Interviewer: Which surface of the target does this antibody Fv cover?

Designer: It lies across a mostly helical face of small ribosomal subunit protein bS20, where hydrophobic side chains sit among lysines and arginine. None of these antibodies has been made or assayed, so every structure and outcome is a prediction.

Interviewer: The target sequence is: MANHSSAKKAARQTVKRTLINKKRSSAIKTFIKKVVHEISIGNKENANIALSVAQSKIMQGVKKNIIKLNTASRKISRLSRQIKSLKVNNTL

The starting antibody is: VH: EVQLVQSGAEVKKPGSSVKVSCKASGYTFTDYLMHWVRQAPGQGLEWIGEIYPDMDITKYNQKFKDRATLTVDKSTSTAYMELSSLRSEDTAVYYCARYYRGYGIRGFLVWGQGTLVTVSS VL: DIQMTQSPSSVSASVGDRVTITCKASQSVGNYLAWYQQKPGKSPKLLIYKGNNLQSGVPSRFSDSGSGTDFTLTISSLQPEDFATYFCQQYLSPTKTFGGGTKVEIK

Backbone model:
Amino acid sequence: MANHSSAKKAARQTVKRTLINKKRSSAIKTFIKKVVHEISIGNKENANIALSVAQSKIMQGVKKNIIKLNTASRKISRLSRQIKSLKVNNTL
Amino acid sequence: EVQLVQSGAEVKKPGSSVKVSCKASGYTFTDYLMHWVRQAPGQGLEWIGEIYPDMDITKYNQKFKDRATLTVDKSTSTAYMELSSLRSEDTAVYYCARYYRGYGIRGFLVWGQGTLVTVSS
Amino acid sequence: DIQMTQSPSSVSASVGDRVTITCKASQSVGNYLAWYQQKPGKSPKLLIYKGNNLQSGVPSRFSDSGSGTDFTLTISSLQPEDFATYFCQQYLSPTKTFGGGTKVEIK
């Protein structure tokens, strides 16, 4: 009984935080999709630009505990390696 | 040698669902997009969608967005395509396909053998 | 979505003939276009990718010309094994789209 008002406030804060975290997670996926797309068509310059943006969004997710640092580092490293393997004139 | 081996032919009733599997070998499964494409008898090719196995990130053709579900099992290097609320016009050969050596510099170089799904009353 | 319009829908030709197949995109795809050959009962086989890059093992009688919205696949001297259906595909956009196909029949 004494904590009824506190429990209602805590519930409202939880709903708000969950929605914010869903938006952050969706943004991370969206920017990763952009990197993957540019790699898939072989555009190294745009892939590097997209990776820089995606890396910023991923690291924001690490800061907010949406994704673990080791997982983020591995994902960024995998994408970076794929971009580095692209040739400027797209391998013949 | 990169190979994509699909599950066998299926016969389904309208309104039901089908789940086609595509087992990959000869490469690091999580590093490459897997695409799904279908072909109705005597017709052209139609892209259903793609999945990035490492992150379970999907993109769908808008036509299929509400009925198709792409998933993977990383432990078995297998991709799945599920199509629900089947209709007779969904009768087709369903293919999985992958780009050569990276994501897509060379279009779809590697194709599964295809899975015939027949939807009839 | 980028629509791909392919013509003709079919062509009958003799061995040795020059065959051309056209593919038009509803908006520019740059040079991010592929051509596939498909024989009855088989999966499509990649012939040409990203402009006029011939996939390994594809005979030199196959070529592509064009860029942007208008592309042409040419078989310079048709052979009996070239009886198949041919598809173009753009892969520039996130949504991949194919042409309707051209069936090449040998007289």

Numbering runs sequentially along each chain, and each mutant is compared with the template, meaning the best design so far. What does heavy-chain Leu33Asn do?

Designer: Predicted affinity is lower, so leucine stays. In CDR-H1 it rests against target Val36, whereas the asparagine mutant cannot be placed reliably. A polar amide is probably a poor partner for valine's hydrocarbon side chain.

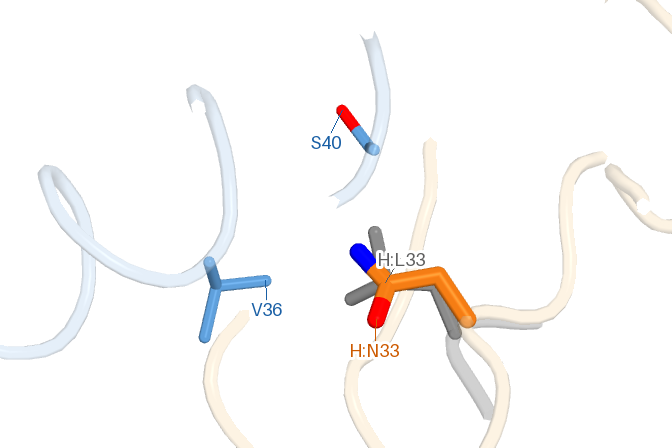
Heavy-chain Leu33Asn near target Val36 and Ser40, with the old side chain gray, the new one orange and target residues blue. These views use one predicted model apiece and draw its polar contacts as dashes; the text follows the consensus of the predictions, so the two can differ.

Interviewer: And heavy-chain Ile57Leu, in CDR-H2?

Designer: It is a far better predicted binder and becomes the template. Isoleucine contacts target Ile32 and Lys33; leucine keeps both and also reaches target Lys29. Nearby, heavy-chain Asp54 gains a salt bridge to target Lys75. Moving the side chain's branch point may help the loop settle here, though that need not mean leucine is inherently the better fit.

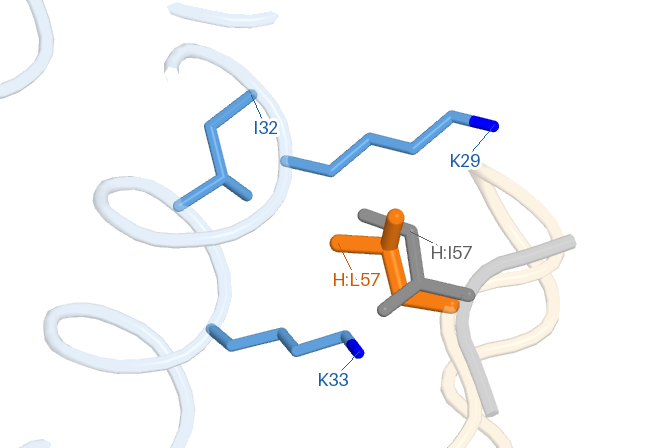
Heavy-chain Ile57Leu beside target Lys29, Ile32 and Lys33.

Interviewer: How does light-chain Asn53Phe fare?

Designer: Predicted binding is about the same, and the replacement is not kept. This CDR-L2 asparagine only grazes target Asn90, and phenylalanine merely brushes target Thr91 and Leu92. The ring seems to find too little surface to bury itself against.

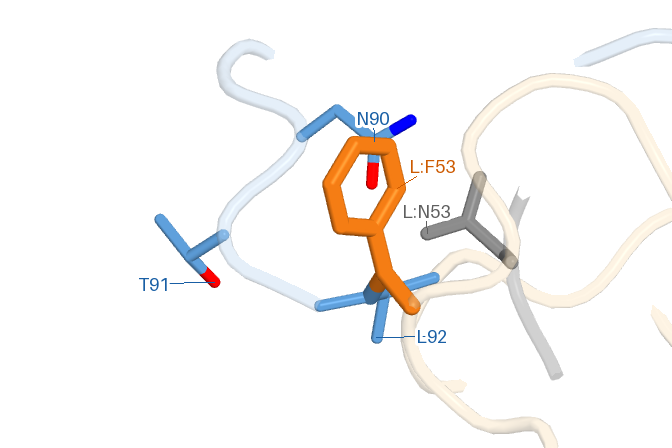
Light-chain Asn53Phe with target Asn90, Thr91 and Leu92.

Interviewer: What about heavy-chain Tyr103Arg, in CDR-H3?

Designer: It is level with the template by the score, so tyrosine remains. The ring lies against target Ser85 and Lys87, while arginine makes only glancing contact with that lysine. Giving up this packing apparently costs little.

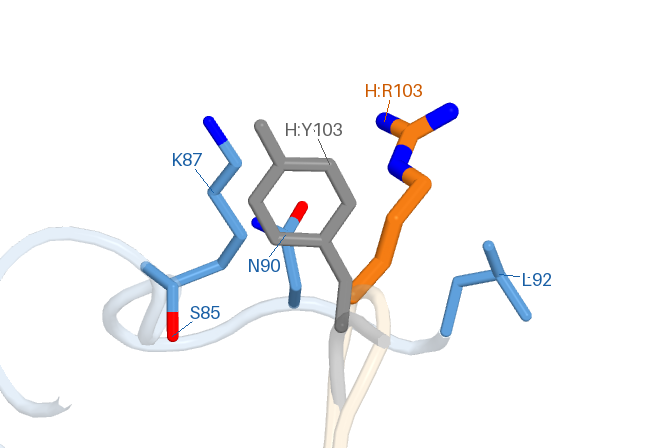
Heavy-chain Tyr103Arg near target Ser85, Lys87, Asn90 and Leu92.

Interviewer: What happens with light-chain Tyr91Glu?

Designer: Predicted affinity is far lower, and the template stands. This CDR-L3 tyrosine presses against target Ile41. The glutamate mutant has no dependable modelled arrangement, so its contacts are unknown, but exchanging a broad ring for a charge beside a hydrophobic residue is a likely cause.

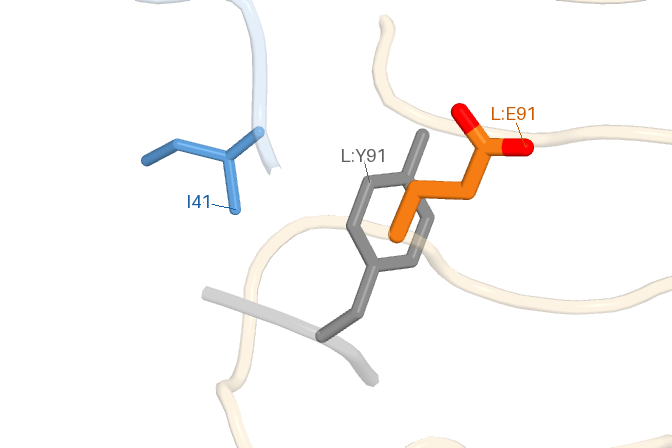
Light-chain Tyr91Glu beside target Ile41.

Interviewer: And heavy-chain Tyr52Ile?

Designer: That is a much poorer predicted binder and is set aside. The CDR-H2 tyrosine covers target Val36, and with isoleucine the complex cannot be modelled with confidence. Hydrophobicity alone appears insufficient, perhaps because a short, branched side chain lacks the ring's reach and flat face.

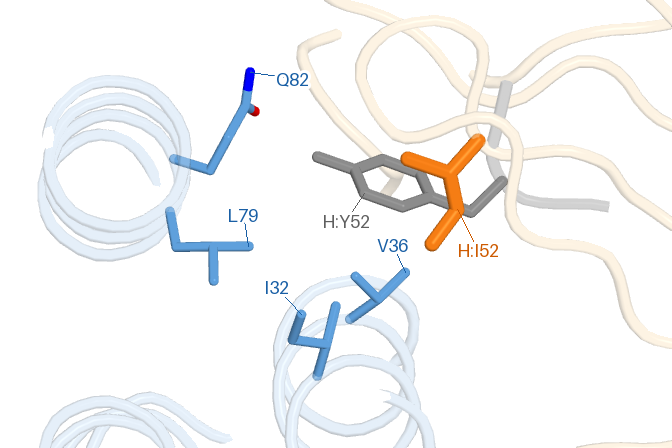
Heavy-chain Tyr52Ile among target Ile32, Val36, Leu79 and Gln82.

Interviewer: Where does light-chain Leu92Ile come out?

Designer: Predicted affinity hardly moves, and leucine is retained. Either residue at this CDR-L3 position hydrogen bonds to target His37 through its backbone, which may explain the tolerance. Heavy-chain Arg101 picks up contact with target Leu86, to no evident benefit.

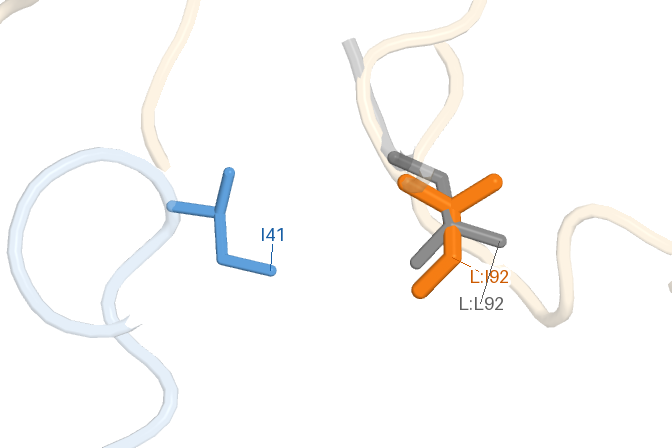
Light-chain Leu92Ile near target Ile41.

Interviewer: What is the effect of heavy-chain Asp54Leu?

Designer: It is predicted to weaken binding greatly, so aspartate stays. From CDR-H2, the carboxylate forms salt bridges with target Lys75 and Arg78. Leucine still leans on that arginine, as aspartate does, but cannot pair with either charge. This suggests that the negative charge is what matters beside this basic patch.

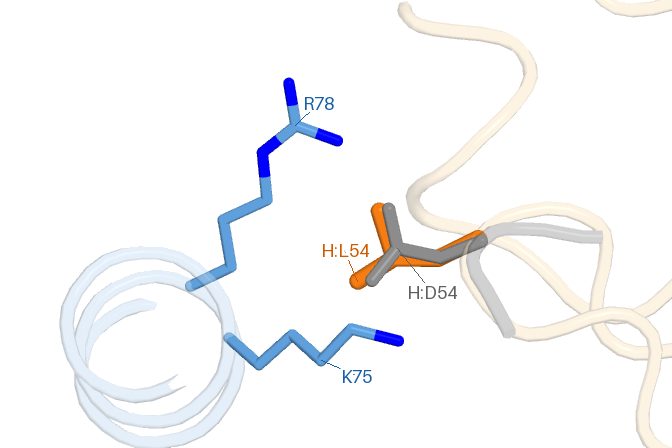
Heavy-chain Asp54Leu with target Lys75 and Arg78.

Interviewer: How about heavy-chain Ile105Gly?

Designer: The modelled interface improves, and this mutant becomes the template. The CDR-H3 isoleucine sits against target Ile41 and Gly42, whereas glycine only skims those residues and target Ser40. Meanwhile, light-chain Tyr32 gains a hydrogen bond to target Asn43. Removing bulk, or freeing the backbone, may let the light chain fit better where the target's helix gives way to a loop.

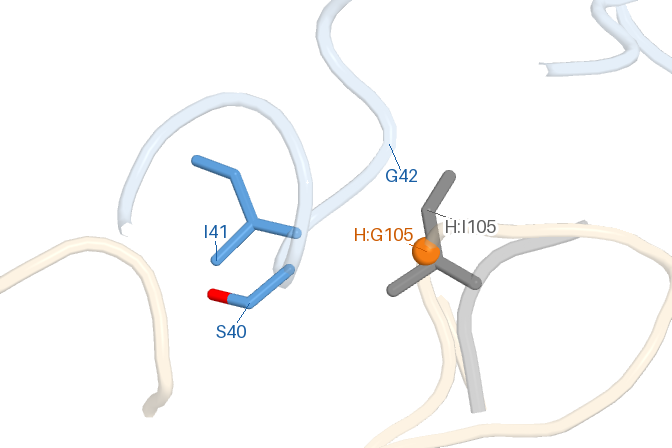
Heavy-chain Ile105Gly beside target Ser40, Ile41 and Gly42.

Interviewer: On that template, what does heavy-chain Tyr103Ser do?

Designer: It is a comparable predicted binder and is not adopted. Tyrosine now packs against target Lys87, while the small serine scarcely reaches target Lys87 and Asn89. Again the ring looks dispensable.

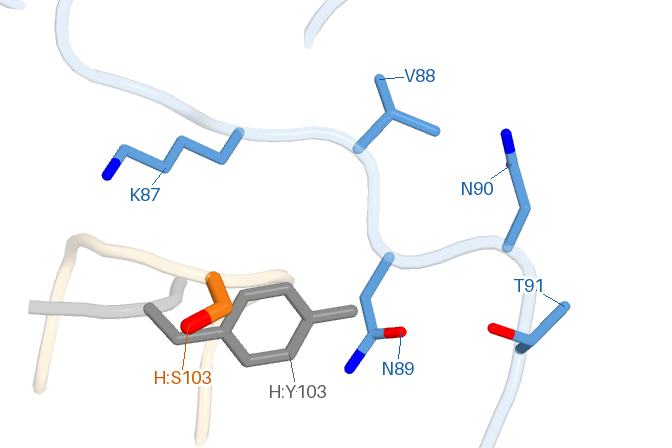
Heavy-chain Tyr103Ser alongside the target stretch from Lys87 to Thr91.

Interviewer: And light-chain Tyr91Leu?

Designer: It is far inferior by the score, so tyrosine is kept. Close packing on target Ile41 dwindles to a faint touch. The hydrogen bond from light-chain Tyr32 to target Asn43 disappears, and heavy-chain Asp31 loses its salt bridge to target Arg78 while gaining a backbone hydrogen bond to target Gln82. Since both a charged and a hydrophobic replacement do badly, tyrosine's size and shape probably matter.

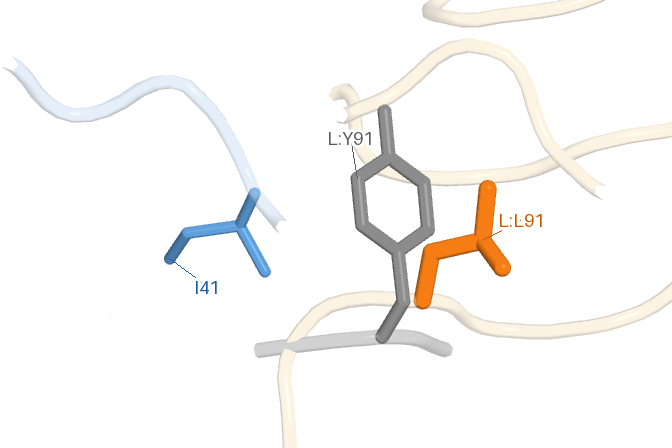
Light-chain Tyr91Leu next to target Ile41.

Interviewer: What comes of light-chain Leu92Pro?

Designer: The modelled interface deteriorates, and the template is unchanged. The backbone hydrogen bond to target His37 survives, but light-chain Pro94 no longer rests on that histidine. A new contact between heavy-chain Arg101 and target Ile39 does not make up the difference. As isoleucine is tolerated here, proline's constrained backbone may be distorting CDR-L3.

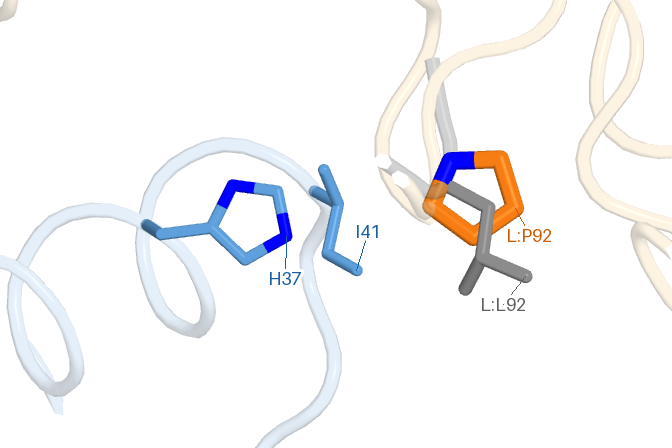
Light-chain Leu92Pro with target His37 and Ile41.

Interviewer: How does heavy-chain Thr58Trp compare?

Designer: It is a poorer predicted binder, so threonine remains. Both residues hydrogen bond to target Lys33 through the backbone, but their CDR-H2 neighbours change partners. Heavy-chain Asp54 loses its salt bridge to target Lys75, and heavy-chain Met55 leaves target Ile32 and meets target Arg78 and Leu79. The bulky indole plausibly pushes the loop out of position.

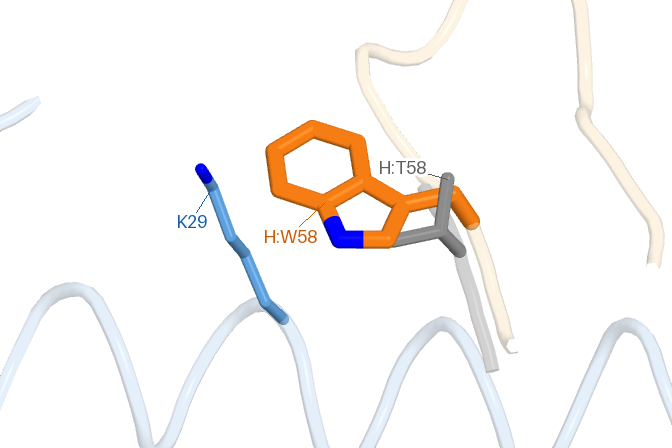
Heavy-chain Thr58Trp near target Lys29.

Interviewer: What about light-chain Lys96Asn?

Designer: Predicted affinity is essentially unchanged, and lysine stays. This CDR-L3 residue just brushes target His37 and Ile41, and asparagine has no consistent contact, so there seems little to lose. Heavy-chain Arg101 and Tyr103 gain packing on target Ile39 and Asn89, respectively, without a net advantage.

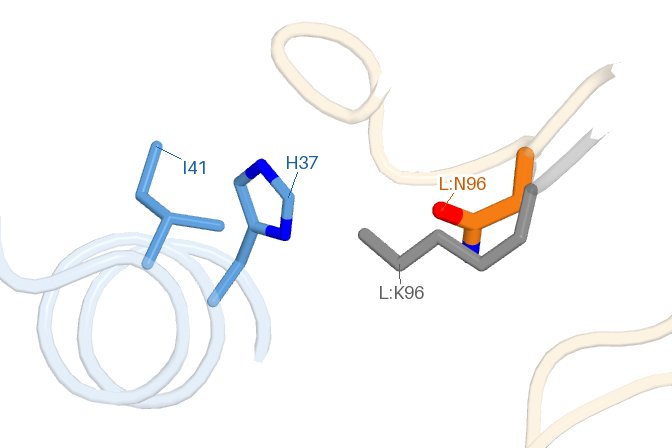
Light-chain Lys96Asn near target His37 and Ile41.

Interviewer: And heavy-chain Leu57Ile, which restores the starting residue?

Designer: The two are about equal by the score, so the template keeps leucine. Isoleucine now reaches target Lys29, Ile32 and Lys33 just as leucine does. The large earlier gain therefore does not reflect a fixed preference for leucine. It may depend on the background, which now includes heavy-chain Gly105, but the contacts do not show how.

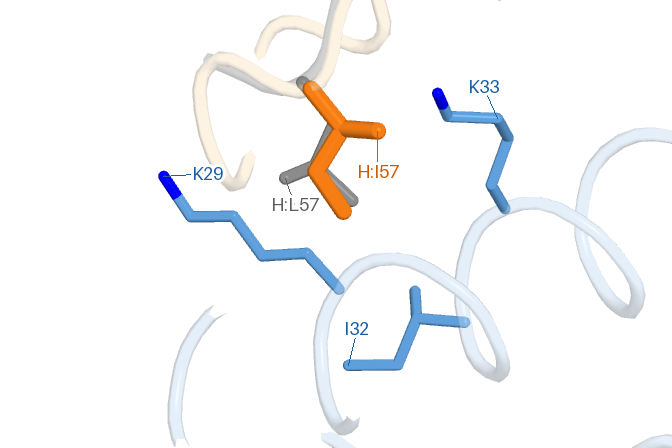
Heavy-chain Leu57Ile beside target Lys29, Ile32 and Lys33.

Interviewer: What does light-chain Tyr49Arg do, in the framework?

Designer: It is predicted to weaken binding and is not carried forward. Neither residue makes lasting contact with the target, yet heavy-chain Thr30 loses its hydrogen bond to target Arg78. The tyrosine might help support the binding loops, although the local contacts offer no explanation.

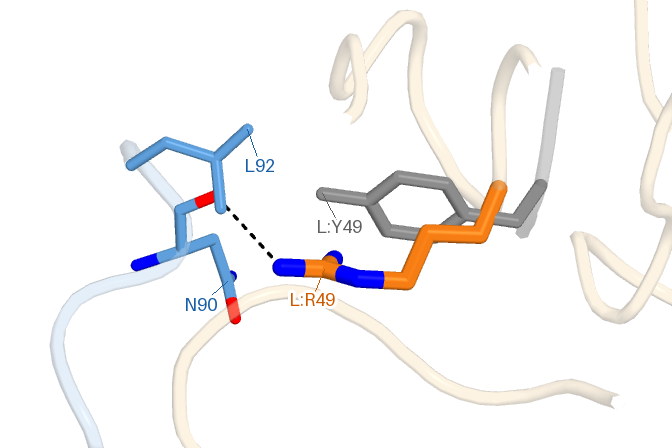
Light-chain Tyr49Arg with target Asn90 and Leu92.

Interviewer: How does heavy-chain Tyr103Arg fare on the present template?

Designer: Predicted binding again holds steady, and tyrosine stays. This time arginine lies against target Lys87, as tyrosine does. With aromatic, basic and small polar residues faring alike, this side chain appears to contribute little.

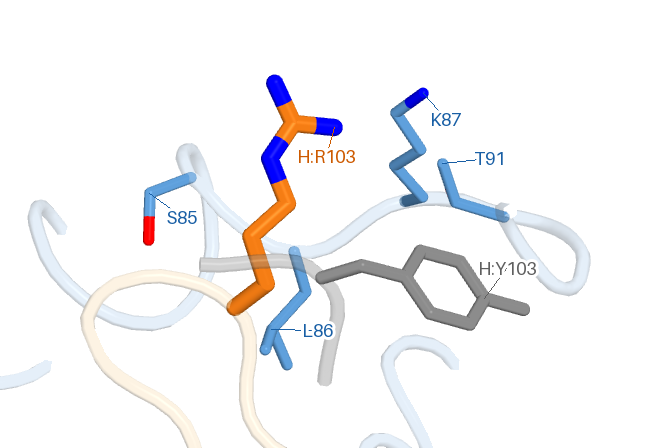
Heavy-chain Tyr103Arg, with the old binder overlaid on the new pose, near target Ser85, Leu86, Lys87 and Thr91.

Interviewer: Which design is best overall?

Designer: The one carrying heavy-chain Ile57Leu and Ile105Gly. It is a far better predicted binder than the start, and its interface is modelled with moderate confidence.

Its sequence is: VH: EVQLVQSGAEVKKPGSSVKVSCKASGYTFTDYLMHWVRQAPGQGLEWIGEIYPDMDLTKYNQKFKDRATLTVDKSTSTAYMELSSLRSEDTAVYYCARYYRGYGGRGFLVWGQGTLVTVSS VL: DIQMTQSPSSVSASVGDRVTITCKASQSVGNYLAWYQQKPGKSPKLLIYKGNNLQSGVPSRFSDSGSGTDFTLTISSLQPEDFATYFCQQYLSPTKTFGGGTKVEIK

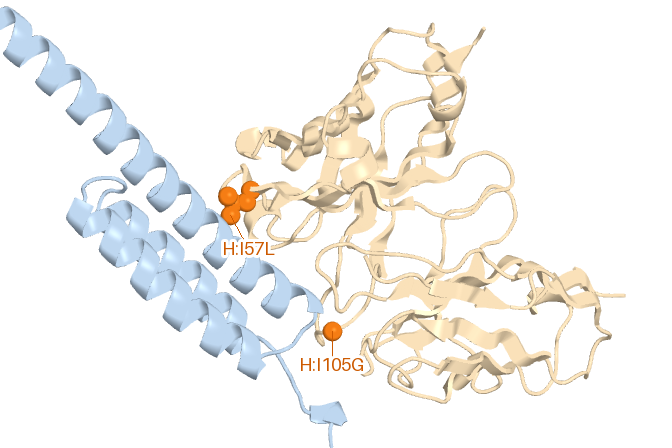
The whole final complex, with the target pale blue, the binder pale orange and the changes at heavy-chain Leu57 and Gly105 as orange spheres.

Interviewer: So what does this target want from a binder?

Designer: The predictions favor aromatic rings on its hydrophobic residues and an acid beside its basic patch. The clearest cases are heavy-chain Tyr52 on target Val36, light-chain Tyr91 on target Ile41, and heavy-chain Asp54 paired with target Lys75 and Arg78. In the best design, heavy-chain Tyr52 also hydrogen bonds to target Gln82.

Around these, they favor hydrophobic heavy-chain Leu33 against target Val36, and an aliphatic residue at heavy-chain 57 across target Lys29, Ile32 and Lys33. Glycine is preferred to isoleucine at heavy-chain 105, and with it in place, leucine and isoleucine serve about equally at heavy-chain 57. Heavy-chain 103 and light-chain 53 and 96 tolerate the replacements tried.

The predictions argue against trading the key tyrosines or the aspartate for aliphatic residues, and against putting an amide or acid on the hydrophobic contacts. They also disfavor proline at light-chain 92, tryptophan at heavy-chain 58 and arginine at light-chain 49. A position that meets the target only through its backbone, or not at all, still seems to need a side chain that leaves the other contacts in place.